# Fitting a minibinder to a ketosteroid isomerase-like protein

How can a small protein cover a patch of nonpolar side chains while satisfying the charges and backbone groups around it? That is the problem posed by this site on a ketosteroid isomerase-like protein from Maribacter, where leucine, valine, phenylalanine and proline lie among acidic and basic residues. Every structure and outcome here is computed, and no affinity has been measured.

Target: MAELHDRITKFFNAIIQEDIEEIKNGYCKDEQTYVVLEGPRFSTKGYTMIAKGWSDFKNSPIAMTKIVWTEGPFEEIVGDMGWISGITELYLNVGGKEVFNTFRSSFVFKKEDNDWKIRHEHVSAPHPDPYGVGDWLKK

Starting binder, 70 residues: MRKVKEEDLTPRQKKVAEIVRRYYKDYAPGEELEIYRYEGWLIFFVGNRPAAYNLEEGLLIFLFDYYYVN

Predicted structure:
């Protein structure tokens, strides 16, 4: 069953369409929701700050134009909790200039009122070889 | 967007440029900071990695994260 894949696709489409209310509706709306995103902040806890972040992003010259999985996604549901993870490419238009970046993306969903809501989100870029040992899986 | 030289930035804007450069230092090695003016924003790139600073509000946005610099 690809239930979480359908749900995260809806969330990604909301981001691309800049539908701020639908983006915000994708999250559990309490102060326990926890997000770790690409950026200088270690983490953001609570729906209020998460929603503010998306509002500020929408008003910025940075726009996401395409979000695609390039590995997975992989998903599992157990009861009212589930996760979906993989590698994403995020395509951006920034003041008219187009770029893309690759991230490791994971979403933990909690089922609330027959809808899957994001309880935890983690999106990070890989640090290029921080220990100088190369990609140990591809030797 | 209009390209901006770092030497033409105000002291506050230079502080923002340094924050962006420091953050991206290890993720885009060998890439130099590019700075642009776009409407009420400064836009920064280090390689393909962007940041935007609102000149009126003092808000610095990376991707999903934000930071105030006054």

All edits are to the binder. Each mutant is built from and compared with the reference, the best design so far.

## The nonpolar face and its neighbors

Problem: Does I43F undermine what the reference already does well?

Solution: Yes, severely, by prediction. The binder's Ile43, in strand 2, rests against target Pro61 and Val94, whereas the mutant cannot be placed with confidence. The ring may be too bulky for this spot.

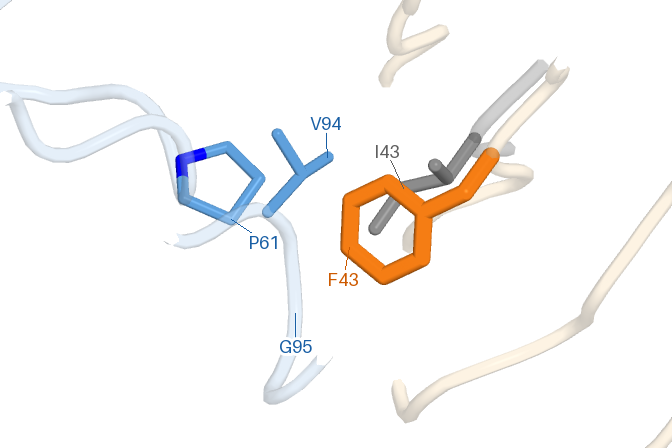
I43F beside target Pro61, Val94 and Gly95, with the old side chain gray, the new one orange and target residues blue. In every panel, a dashed line is a polar contact in that particular model; the text follows the consensus of the predictions, so the two can differ.

Problem: After I61V and F62I, how well does the binder bind?

Solution: Probably about as well as before, the model says. In strand 4, Val61 trades target Asp56 and Phe57 for Ser60, while position 62 still touches target Pro40. The binder's Leu63 loses several nonpolar partners at little apparent cost.

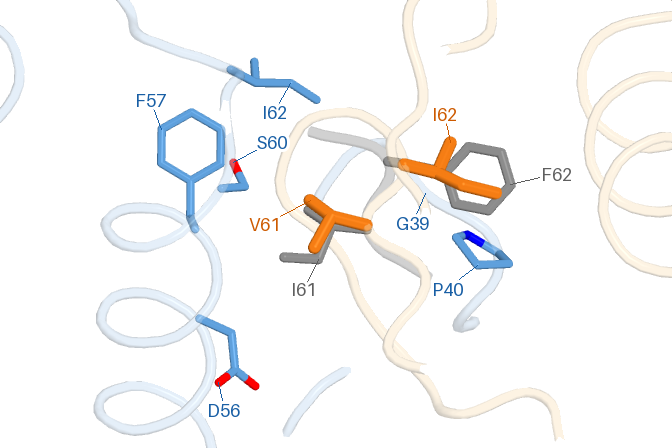
I61V and F62I with target Pro40, Asp56, Phe57 and Ser60.

Problem: Good or bad for binding: Y27F with F45I?

Solution: Bad, as modelled. Without its hydroxyl, helix residue 27 shifts from target Ala125 to Glu38 and Gly39. In strand 2, the smaller Ile45 keeps target Val94 and Lys97 but misses Val99. Either change could be responsible.

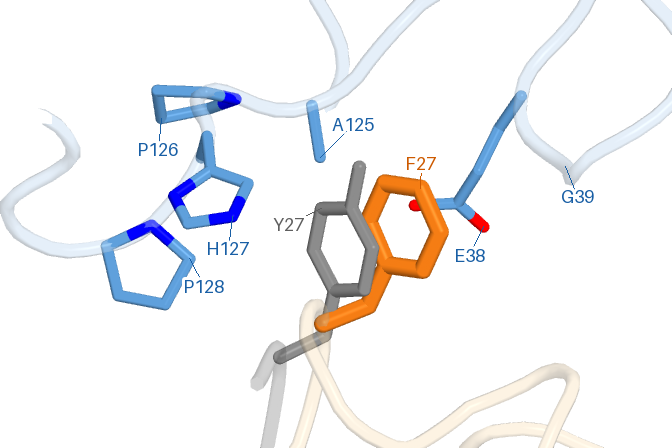
Y27F with target Glu38, Gly39 and Ala125.

Problem: Say we engineer in Y36K, I43W and A52L. Gain, loss or no real change?

Solution: A large predicted loss, with no reliable binding geometry. The binder's Tyr36 only grazes target Lys97, but its Ile43 and Ala52 both meet target Pro61. Enlarging both may crowd that proline, though the three edits cannot be separated.

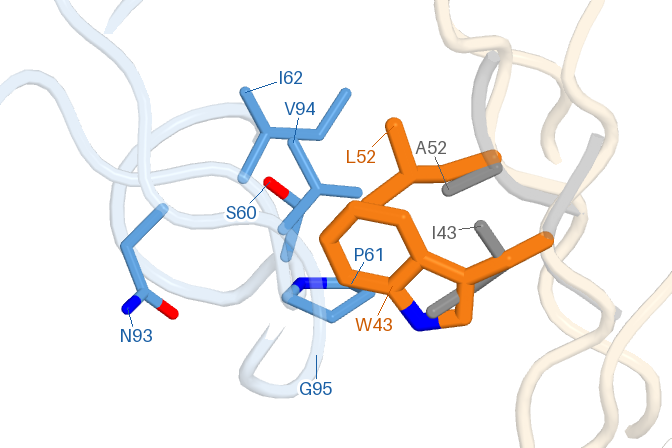
I43W and A52L laid onto the reference's pose, near target Pro61, Ile62 and Val94.

## The polar edges

Problem: Does D26H undermine the reference's hold on the target?

Solution: No, it is predicted to build on it. Helix residue 26 lies against target His127 before and after. An imidazole may suit that neighbor better than a carboxylate, but the contacts do not explain the gain. This mutant becomes the reference.

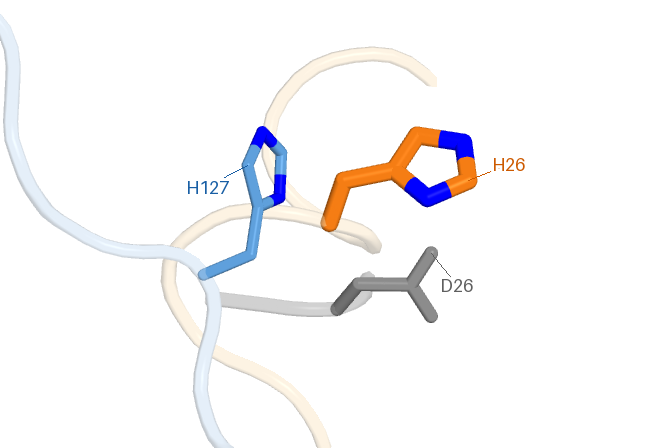
D26H beside target His127.

Problem: After D65Q, how well does the binder bind?

Solution: About as well as before, we predict. In strand 5, Asp65 forms a salt bridge with target Arg41. Neutral Gln65 gives that up, keeps a hydrogen bond to the same residue's backbone and adds one to the backbone of target Leu37. The exchange seems even, and the reference stands.

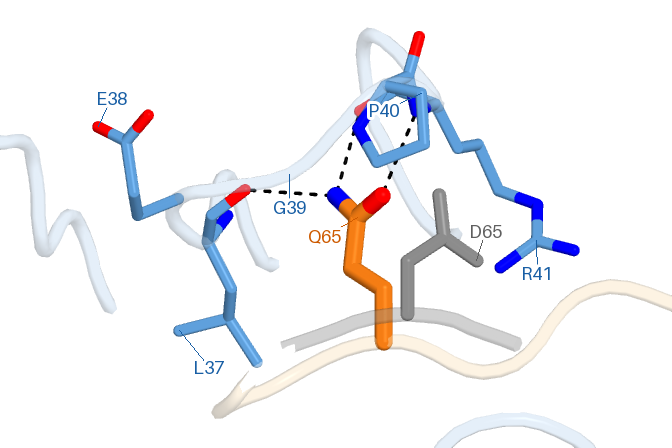
D65Q with target Leu37, Glu38, Gly39, Pro40 and Arg41.

Problem: Good or bad for binding: N48L, L59F and Y68S?

Solution: Bad, according to the prediction. Leucine at loop position 48 keeps its backbone bond to target Asn101 but cannot replace asparagine's hydrogen bond to the backbone of target Phe100. That is a plausible cause, unproven because positions 59 and 68 also change, though they only brush the target.

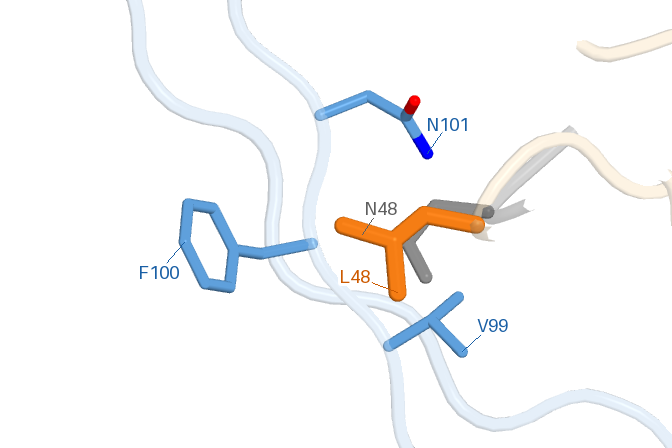
N48L with target Val99, Phe100 and Asn101.

Problem: Say we introduce Y38F, F62Y and Y67R. Gain, loss or no real change?

Solution: No real change is expected. In strand 1, Phe38 covers target Pro61 and Gly95 as tyrosine does, suggesting the hydroxyl is dispensable. Position 62 remains marginal, and Arg67 loses tyrosine's contact with target Pro40.

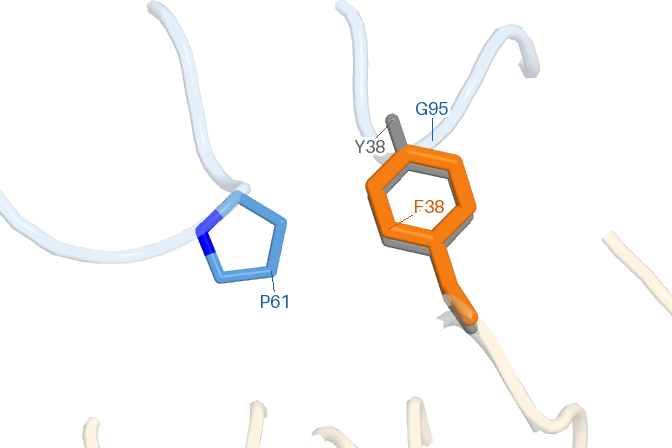
Y38F beside target Pro61 and Gly95.

Problem: Do E34K and D65P undermine the reference?

Solution: No, the mutant is predicted to keep pace. Salt bridges to target Lys97 and Arg41 both vanish, and the binder's Pro65 meets target Gly53 instead. Perhaps water already weakens those ion pairs, or new hydrogen bonds from the binder's Tyr23 compensate.

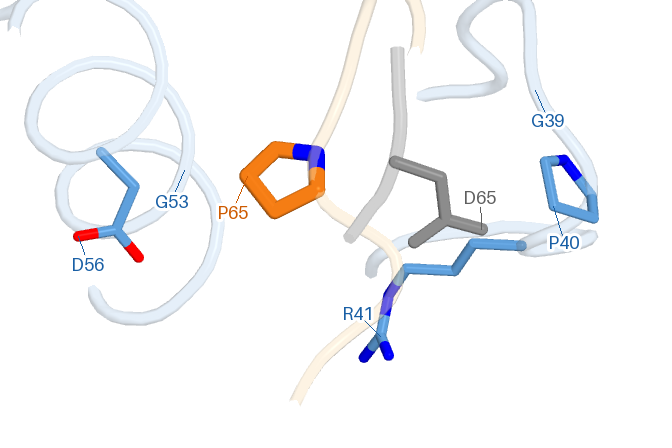
D65P with target Pro40, Arg41 and Gly53.

## The binder's loops and strand 3

Problem: After L63P and Y67F, how well does the binder bind?

Solution: Probably better than before, by calculation. Yet loop residue 63 gives up target Phe57 and Phe103, keeping only Leu92, and residue 67 slips away from target Pro40. Proline might stiffen the loop usefully, but the contacts give no explanation. Both edits enter the reference.

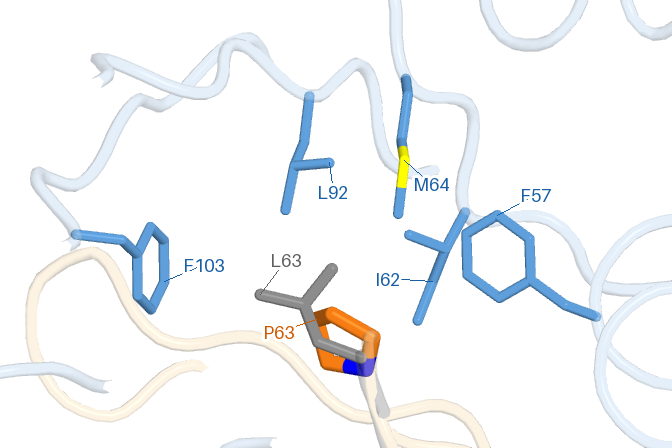
L63P with target Phe57, Leu92 and Phe103.

Problem: Good or bad for binding: A52V?

Solution: Predicted to be bad. In strand 3, valine touches the same target residues as alanine, Pro61 and Ile62, while the binder's Ile61 loses target Ser60. The extra bulk may hold the surfaces apart.

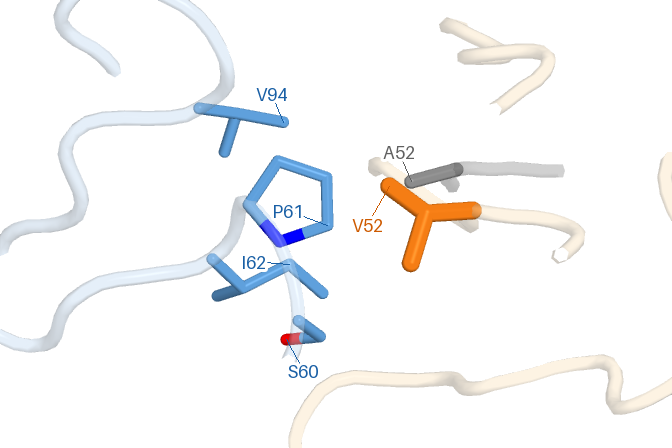
A52V with target Ser60, Pro61 and Ile62.

Problem: Say we make M1E and N48Y. Gain, loss or no real change?

Solution: A large loss, as computed. The binder's Glu1 gains a salt bridge with target Lys97 but leaves Gly95. Tyr48, like leucine earlier, lacks the hydrogen bond to target Phe100. The repetition points to asparagine's amide, although neither mutant isolates it.

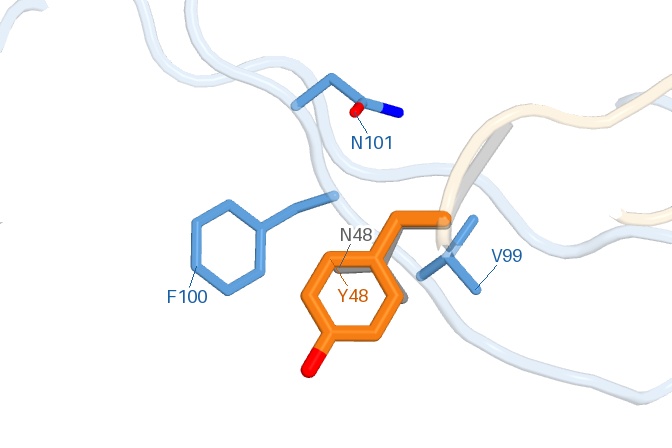
N48Y with target Val99, Phe100 and Asn101.

## The target's helix and the loop beyond it

Problem: Do I61M, D65Q and Y66S undermine the reference?

Solution: No, in the model they build on it. Where the binder's Ile61 now touches only target Ser60, flexible methionine also reaches Asp56, Phe57 and Ile62. Gln65 again swaps the salt bridge for backbone hydrogen bonding. Ser66 exchanges tyrosine's bond to target Lys52 for bonds to Asp56 and the Arg41 backbone. All three edits are carried forward, with the credit unassigned.

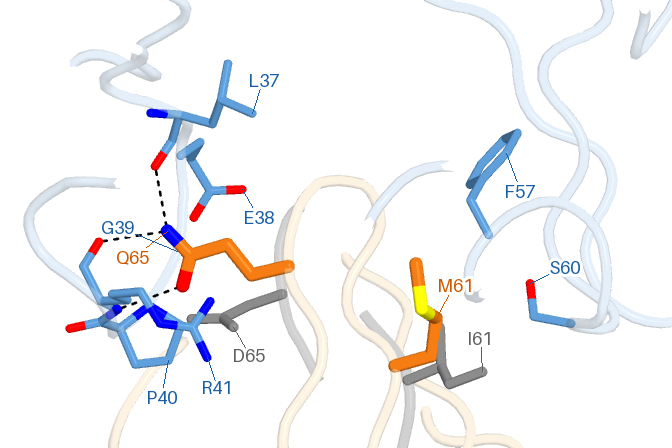
I61M and D65Q with target Leu37, Arg41, Phe57 and Ser60.

Problem: After the reversal S66Y, how well does the binder bind?

Solution: Probably less well, the prediction says. Tyrosine keeps the backbone bond to target Arg41 but loses the hydrogen bond to Asp56. It also meets target Phe57, which the binder's Met61 no longer touches. This single edit suggests that a small hydroxyl side chain fits better.

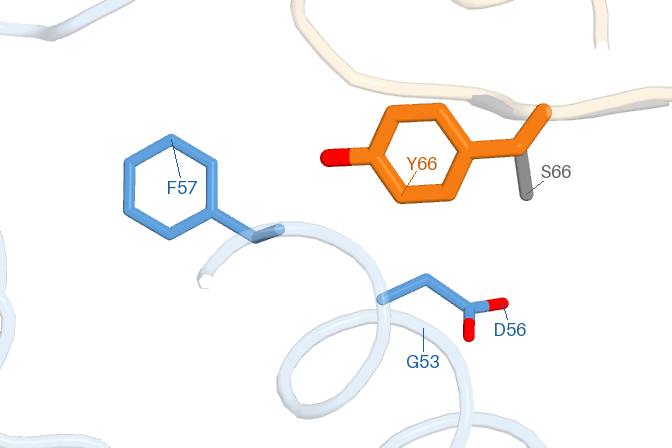
S66Y with target Gly53, Asp56 and Phe57.

Problem: Good or bad for binding: F45M, L59R and S66W?

Solution: Very bad, as predicted. The binder's Arg59 gains a salt bridge to target Asp56, and its Trp66 still hydrogen-bonds there, but its Met45 loses target Val94. Thinner packing at 45 or crowding at 66 may outweigh those polar contacts.

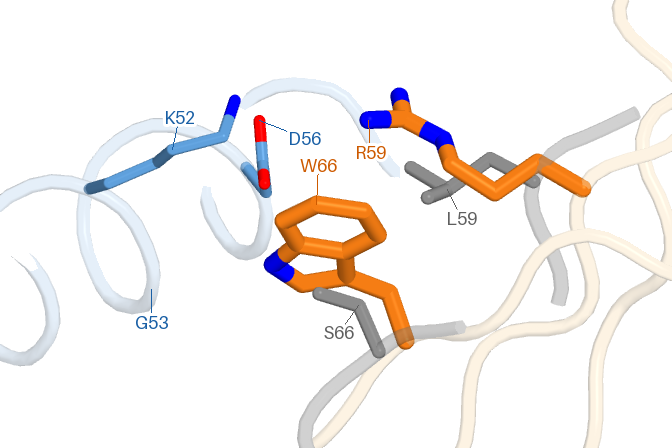
S66W and L59R with target Lys52, Gly53 and Asp56.

Problem: Say we engineer in A52M. Gain, loss or no real change?

Solution: A predicted loss. Methionine keeps alanine's target partners, Pro61 and Ile62, but the binder's Ile43, Pro50 and Met61 each lose a contact. Even a flexible side chain seems too large here.

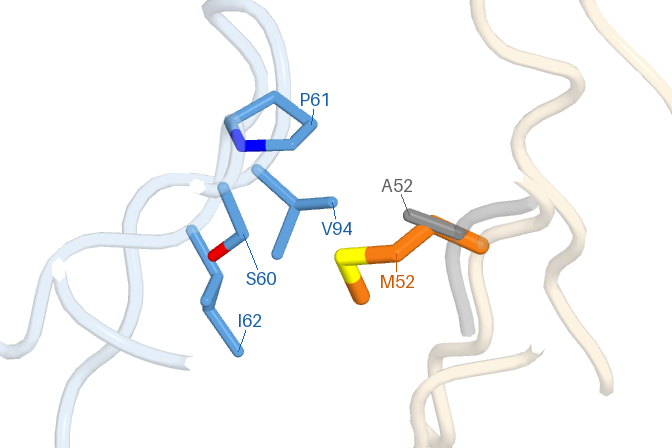
A52M with target Pro61, Ile62 and Val94.

## What this target wants

The best design carries D26H, I61M, L63P, D65Q, Y66S and Y67F. Its modelled interface is confident, and it is predicted to bind far better than the starting binder.

Final binder: MRKVKEEDLTPRQKKVAEIVRRYYKHYAPGEELEIYRYEGWLIFFVGNRPAAYNLEEGLLMFPFQSFYVN

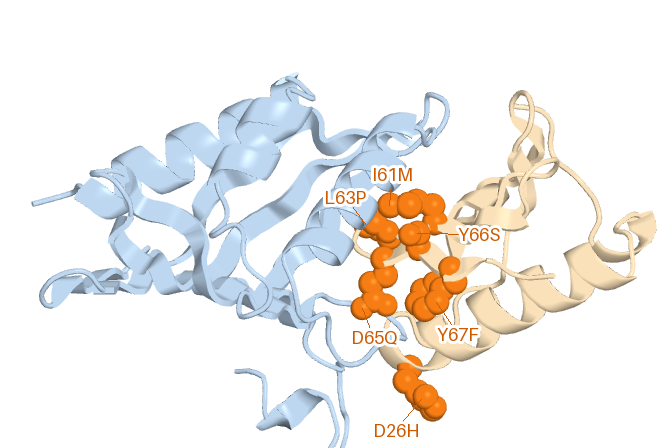
The final complex, with the target pale blue, the binder pale orange and side chains that differ from the start as orange spheres.

The predictions favor closely fitted nonpolar side chains around target Pro61, Ile62, Val94 and Val99. That means alanine at binder position 52, isoleucine at 43 and, less certainly, phenylalanine at 45. The binder's Phe64, never varied, covers target Leu37, Leu90, Phe103 and Val123. Met61 and Pro63 accompany predicted gains in the binder, though neither is tested alone.

At the edges, the predictions favor histidine at binder position 26 beside target His127, serine at 66 beside target Asp56, and probably asparagine at 48 for the backbone of target Phe100. Position 65 tolerates quite different side chains.

They argue against extra bulk at binder positions 43, 52 and 66, and against relying on salt bridges: mutants that lose them can keep pace, and mutants that gain them can still fare much worse.